User: The target is a recombination DNA endonuclease from Percyvirus.

Target sequence: MKHSEVAEVRNAQIAAQGNRCALCGLAGVASDPCLDHDHKDGAVRATLHRSCNALLGHVENNRNRRGLGGDVQFMAFCHGIGPYLQKYKFPVTGLIHPTFKTEDEKRIARNTKARKARATAKAKGKP

Starting nanobody, numbered sequentially along its chain: DVQLVESGGGLVQPGGSLRLSCAASGDDFYVGVMGWYRQAPGKQRELVATILDLGLTEYADSVKGRFTISRDNAKNTVYLQMNSLRPEDTAVYYCNALVYYRYGYPISYWGQGTLVTVSS

Expert: All structures and outcomes here are computed, so they predict binding without measuring it.

User: The first step makes Tyr100→Val and Ser108→Tyr in the nanobody's CDR3. Tyr100 lies against target Ala22 and hydrogen-bonds to its backbone, while Ser108 touches target Gln17 and shares a backbone hydrogen bond with Ala16. What happens?

Expert: Predicted affinity falls sharply, and the variant cannot be placed reliably. Valine has no hydroxyl to offer Ala22, and tyrosine may crowd position 108. The starting design remains the parent.

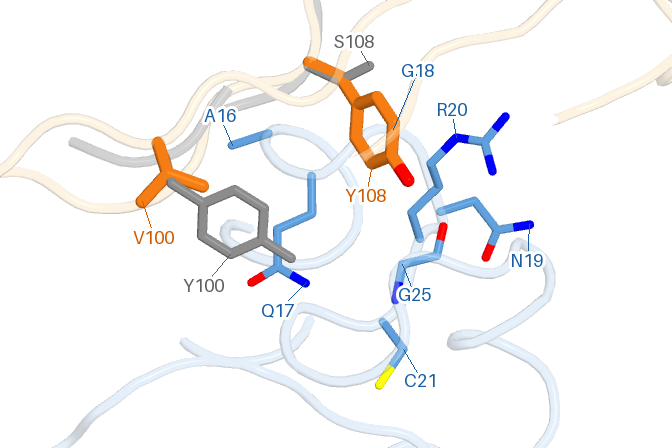
Ser108→Tyr and Tyr100→Val overlaid on the parent's pose near target Ala16, Gln17 and Arg20, with old side chains gray, new ones orange and target residues blue. Each close-up shows one of several predicted models, with close polar atoms joined by dashes; the description keeps to bonds found in a majority of the models.

User: What about Gly35→Met in CDR1, with Thr50→Val and Leu52→Ala in CDR2? Gly35 grazes target Arg20, Thr50 hydrogen-bonds to it, and Leu52 brushes target Cys24 and Leu26.

Expert: This ranks far lower, with no dependable binding geometry. Valine resembles threonine in shape but cannot make its hydrogen bond, one plausible cost among the three mutations.

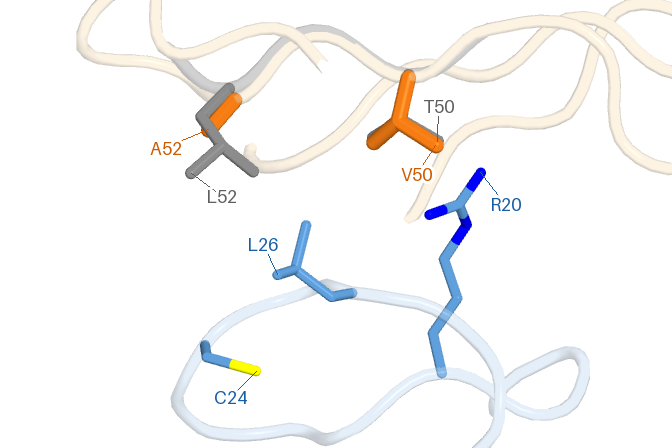
Thr50→Val and Leu52→Ala superposed on the parent's pose, beside target Arg20, Cys24 and Leu26.

User: Next come Gly35→Ser, Leu52→Ile and Pro106→Tyr. In CDR3, Pro106 rests against target Gln17 and Ala22.

Expert: The variant is far inferior by the score, and its placement is uncertain. Replacing a rigid proline with a large aromatic residue could reshape the loop, though the other mutations may contribute.

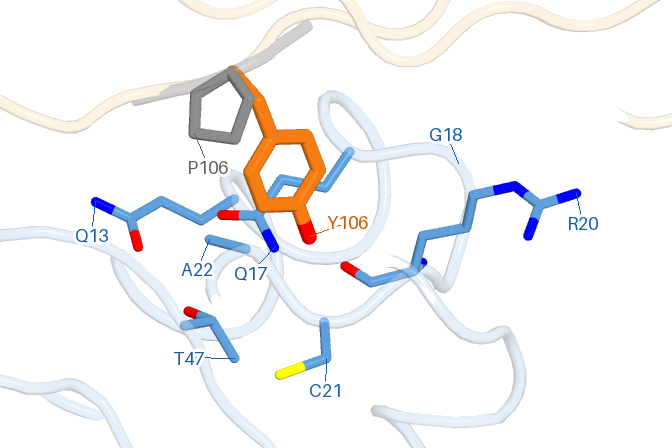
Pro106→Tyr overlaid on the parent's pose, near target Gln17, Arg20 and Ala22.

User: How do Asn96→Asp and Ser108→Ala fare? Asn96, in CDR3, hydrogen-bonds to target Arg20, and Ser108 sits by target Ala16 and Gln17.

Expert: They come out ahead in the prediction, and this variant becomes the parent. Asp96 forms a salt bridge with Arg20, while Ala108 keeps serine's contacts, since a backbone bond needs no hydroxyl. Adding a negative charge opposite arginine is the likelier benefit, although the mutations arrive together.

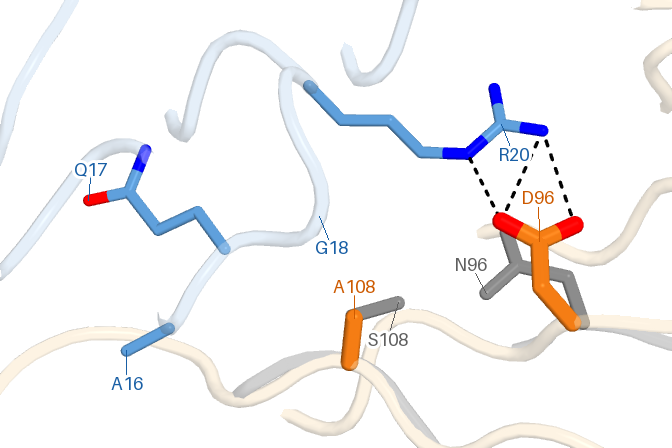
Ser108→Ala and Asn96→Asp with target Ala16, Gln17 and Arg20.

User: Now take Leu56→Pro and Pro106→Trp. In this parent, Leu56 of CDR2 contacts target Gln86, and Pro106 still meets target Gln17 and Ala22.

Expert: The pair is predicted to diminish binding greatly, and no trustworthy complex emerges. Adding proline to one loop and removing it from another may distort both. The Asp96 and Ala108 design stays the parent.

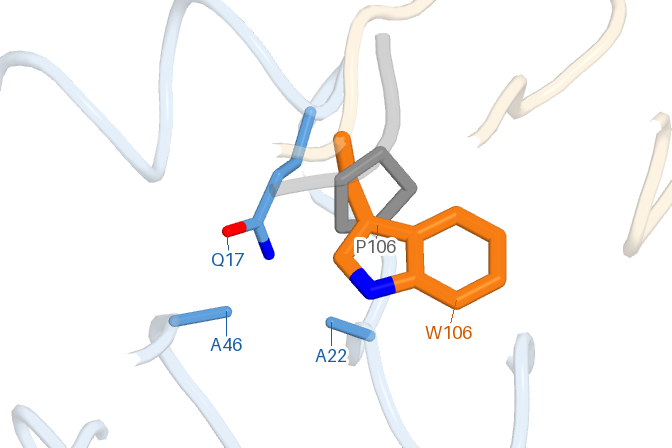
Pro106→Trp beside target Gln17, Ala22 and Ala46.

User: And Val33→Thr with Ala108→Ser? Val33, in CDR1, lies against target Arg20 and Gly25, and Ala108 holds the backbone bond to target Ala16.

Expert: The prediction is essentially level, so the parent is kept. Thr33, similar in shape to valine, touches the same residues, and Ser108 keeps its bond and its Gln17 contact. Restoring serine at little apparent cost supports Asp96 as the source of the earlier gain.

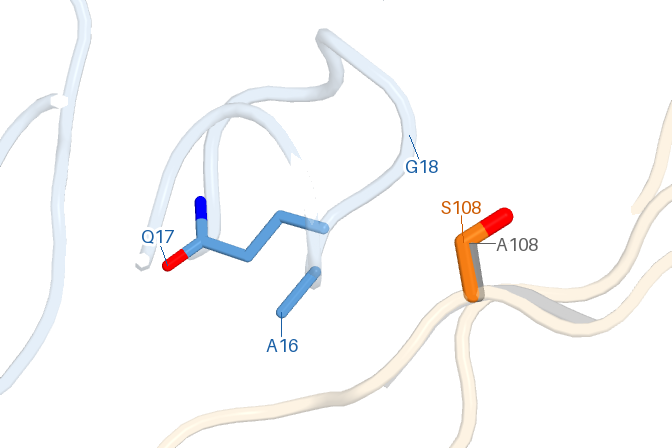
Ala108→Ser next to target Ala16, Gln17 and Gly18.

User: The next step combines Glu58→Asn and Tyr105→Ser. Glu58, in CDR2, skims target Leu26, while Tyr105, in CDR3, spreads across target Gln13, Ala16 and Ala46.

Expert: It ranks lower than the parent. Neither new residue keeps a persistent contact, and the nanobody's Pro106 leaves Gln17 and Ala22. Serine probably gives up the ring's contacts without supplying a replacement.

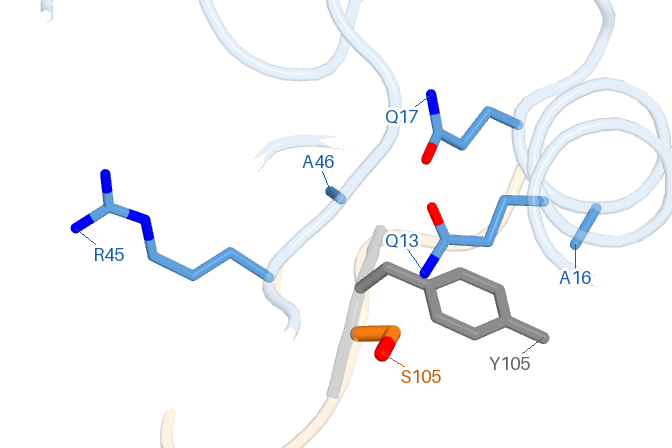
Tyr105→Ser with target Gln13, Ala16, Arg45 and Ala46.

User: Suppose the ring stays, with Tyr105→Phe, and Leu52→Tyr joins it? Leu52 has only glancing contact with target Cys24 and Leu26.

Expert: Predicted affinity falls. Yet Tyr52 settles against Gly25 and Leu26, and Phe105 keeps tyrosine's partners while adding target Gln17. The contacts don't explain this loss, and more contact need not mean a better prediction.

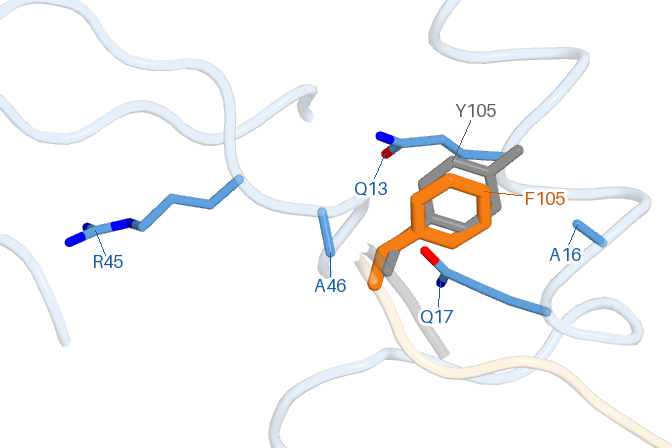
Tyr105→Phe among target Gln13, Ala16, Gln17 and Ala46.

User: What of Leu98→Ile and Tyr105→Arg? Leu98, in CDR3, nestles against target Gln17 and Arg20, and Tyr105 covers target Gln13, Ala16 and Ala46.

Expert: They come out far behind in the prediction, without a well-defined pose. Isoleucine branches closer to the backbone and may fit poorly, while Arg105 could bring positive charge near target Arg45. Either might be responsible.

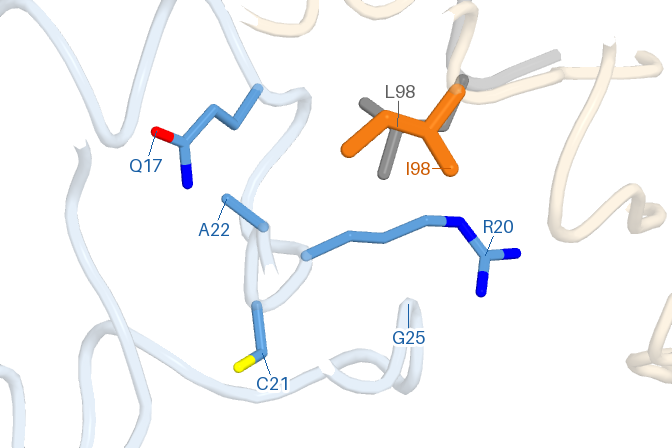
Leu98→Ile near target Gln17, Arg20 and Ala22.

User: In CDR2, consider Thr50→Lys, Leu52→Ile and Glu58→Tyr. Thr50 bonds to target Arg20, and the other two lightly touch target Leu26, with Leu52 also near Cys24.

Expert: This ranks far lower, and the model finds no convincing arrangement. Lysine would put a positive charge beside Arg20 in place of a hydrogen-bond partner, so repulsion is a reasonable suspect.

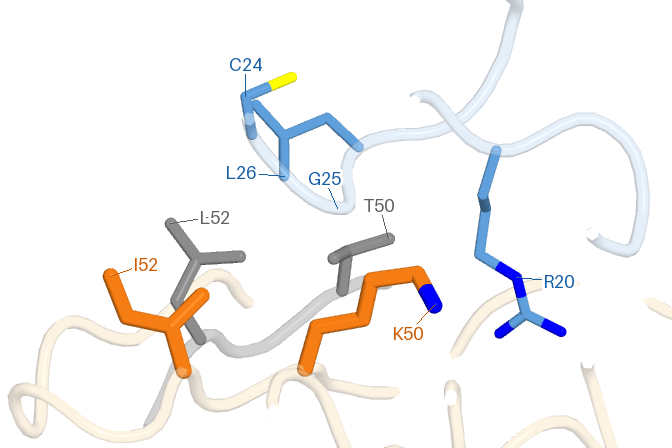
Thr50→Lys and Leu52→Ile by target Arg20, Cys24, Gly25 and Leu26.

User: Then there are Asp96→Trp, Tyr105→Asp and Ala108→Val. The old residues supply, respectively, the salt bridge to target Arg20, the contacts around target Gln13, and the backbone bond to target Ala16.

Expert: Predicted affinity drops steeply, and the docking is too uncertain to read. Tryptophan cannot form the salt bridge and is much bulkier than aspartate, though the other mutations cloud the attribution.

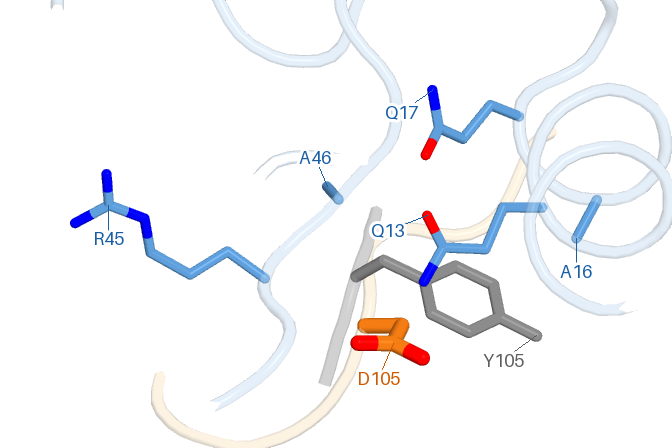
Tyr105→Asp laid over the parent's pose, with target Gln13, Ala16, Arg45 and Ala46.

User: How about Tyr100→Leu with Tyr105→Phe? Both tyrosines lose their hydroxyls, Tyr100 at the backbone of target Ala22 and Tyr105 by target Gln13, Ala16 and Ala46.

Expert: The result is inferior by the score. Leu100 makes no lasting contact, Phe105 only brushes target Gln13 and Arg45, and the nanobody's Pro106 loses Gln17 and Ala22. Its Leu47 now meets target Ala27 and its Thr50 leans on Arg20, which suggests a shifted fit, perhaps because the Ala22 bond is gone.

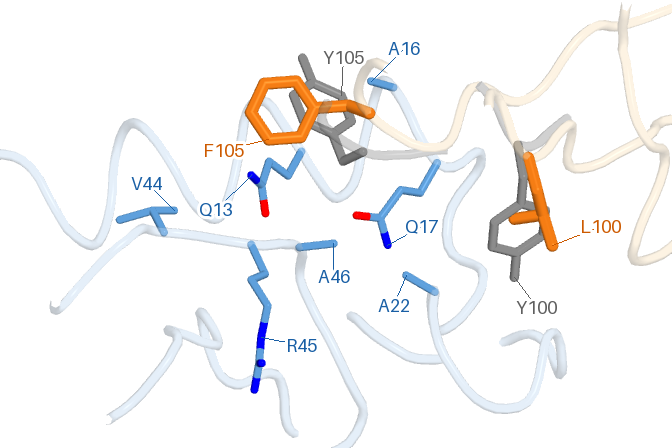
Tyr105→Phe and Tyr100→Leu near target Gln13, Ala22 and Arg45.

User: Next are Leu54→Phe, Glu58→Gln and Tyr105→Asn. Leu54, in CDR2, touches target Pro83 in the starting design but has no consistent contact in this parent. Glu58 grazes target Leu26, and Tyr105 lies over target Gln13, Ala16 and Ala46.

Expert: These are predicted to boost binding, and all three pass into the new parent. Phe54 reaches Gly82, Pro83 and Gln86 on a target helix, Gln58 still grazes Leu26, and Asn105 hydrogen-bonds to the backbone of target Arg45. The nanobody's Pro106 again loses Gln17 and Ala22, so those contacts seem dispensable. The ring on the helix and the new bond are both plausible gains, but neither is isolated.

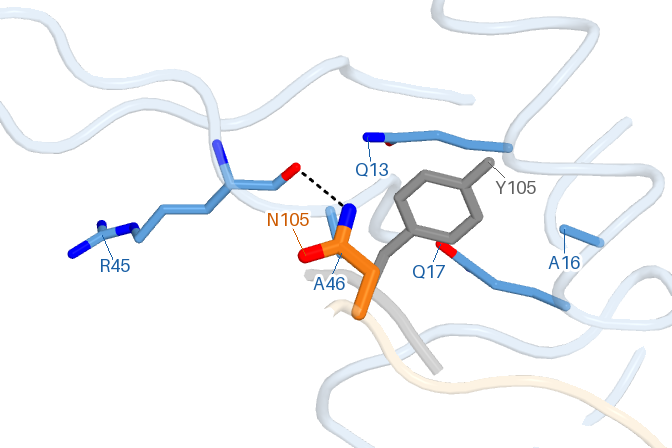
Tyr105→Asn with target Gln13, Ala16, Arg45 and Ala46.

User: What follows from Thr50→Ala, Gln58→Val and Ala108→Leu? Thr50 bonds to target Arg20, Gln58 skims target Leu26, and Ala108 adjoins target Ala16 and Gln17.

Expert: The variant falls far behind its parent in the prediction. Ala50 and Val58 lose steady hold of the target, while Leu108 keeps the backbone bond but trades Gln17 for Gly18 and Arg20. Elsewhere in the nanobody, Tyr37 gains a hydrogen bond to Arg20, Val33 loses contact with that arginine, and Asn105 swaps its Arg45 bond for contact with Gln13. The missing hydroxyl and the bulkier leucine may together unsettle the fit around Arg20.

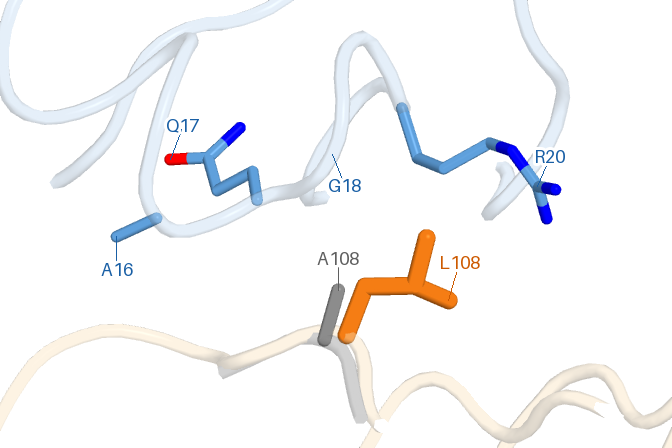
Ala108→Leu beside target Ala16, Gln17, Gly18 and Arg20.

User: And Val33→Ala with Phe54→Trp? Val33 contacts target Arg20 and Gly25, and Phe54 lies on target Gly82, Pro83 and Gln86.

Expert: Predicted affinity rises, and both mutations are kept. Ala33 retains valine's partners, Trp54 covers Gly82 and Pro83 but not Gln86, and the nanobody's Leu52 now rests on Gly25. A broader ring may suit the flat glycine and proline surface, or the smaller alanine may allow a closer approach.

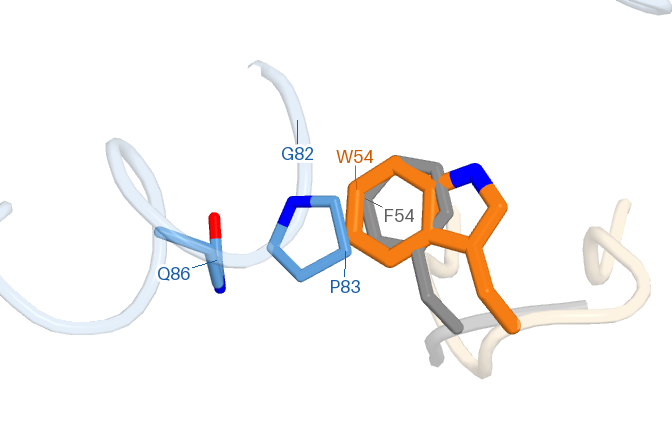
Phe54→Trp against target Gly82, Pro83 and Gln86.

User: Which design is best overall?

Expert: That last variant, which ranks far higher than the start and has a confidently predicted interface. It carries Val33→Ala, Leu54→Trp, Glu58→Gln, Asn96→Asp, Tyr105→Asn and Ser108→Ala.

Final sequence: DVQLVESGGGLVQPGGSLRLSCAASGDDFYVGAMGWYRQAPGKQRELVATILDWGLTQYADSVKGRFTISRDNAKNTVYLQMNSLRPEDTAVYYCDALVYYRYGNPIAYWGQGTLVTVSS

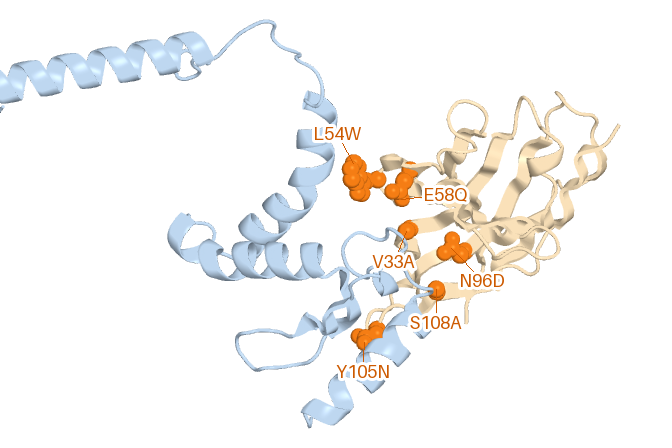
The whole final complex, with the target pale blue, the nanobody pale orange and side chains that differ from the start as orange spheres.

User: What does this target want from a binder?

Expert: The predictions favor surrounding target Arg20 with an acidic Asp96, a hydrogen-bonding Thr50, a nonpolar Leu98 and a compact residue at 33. They also favor an aromatic ring at 54 against target Gly82 and Pro83, with Leu52 on Gly25.

Backbone hydrogen bonds support the rest, from the nanobody's Tyr100 to target Ala22, from Asn105 to Arg45, and from position 108 to Ala16. Alanine or serine suits 108, and Pro106 ends up against target Ala46.

The predictions disfavor losing the hydroxyl at 50 or the tyrosine at 100, placing positive charge or bulk beside Arg20, enlarging 108, and putting aromatics at 106. Every step changes several residues, so these preferences are inferences from combinations.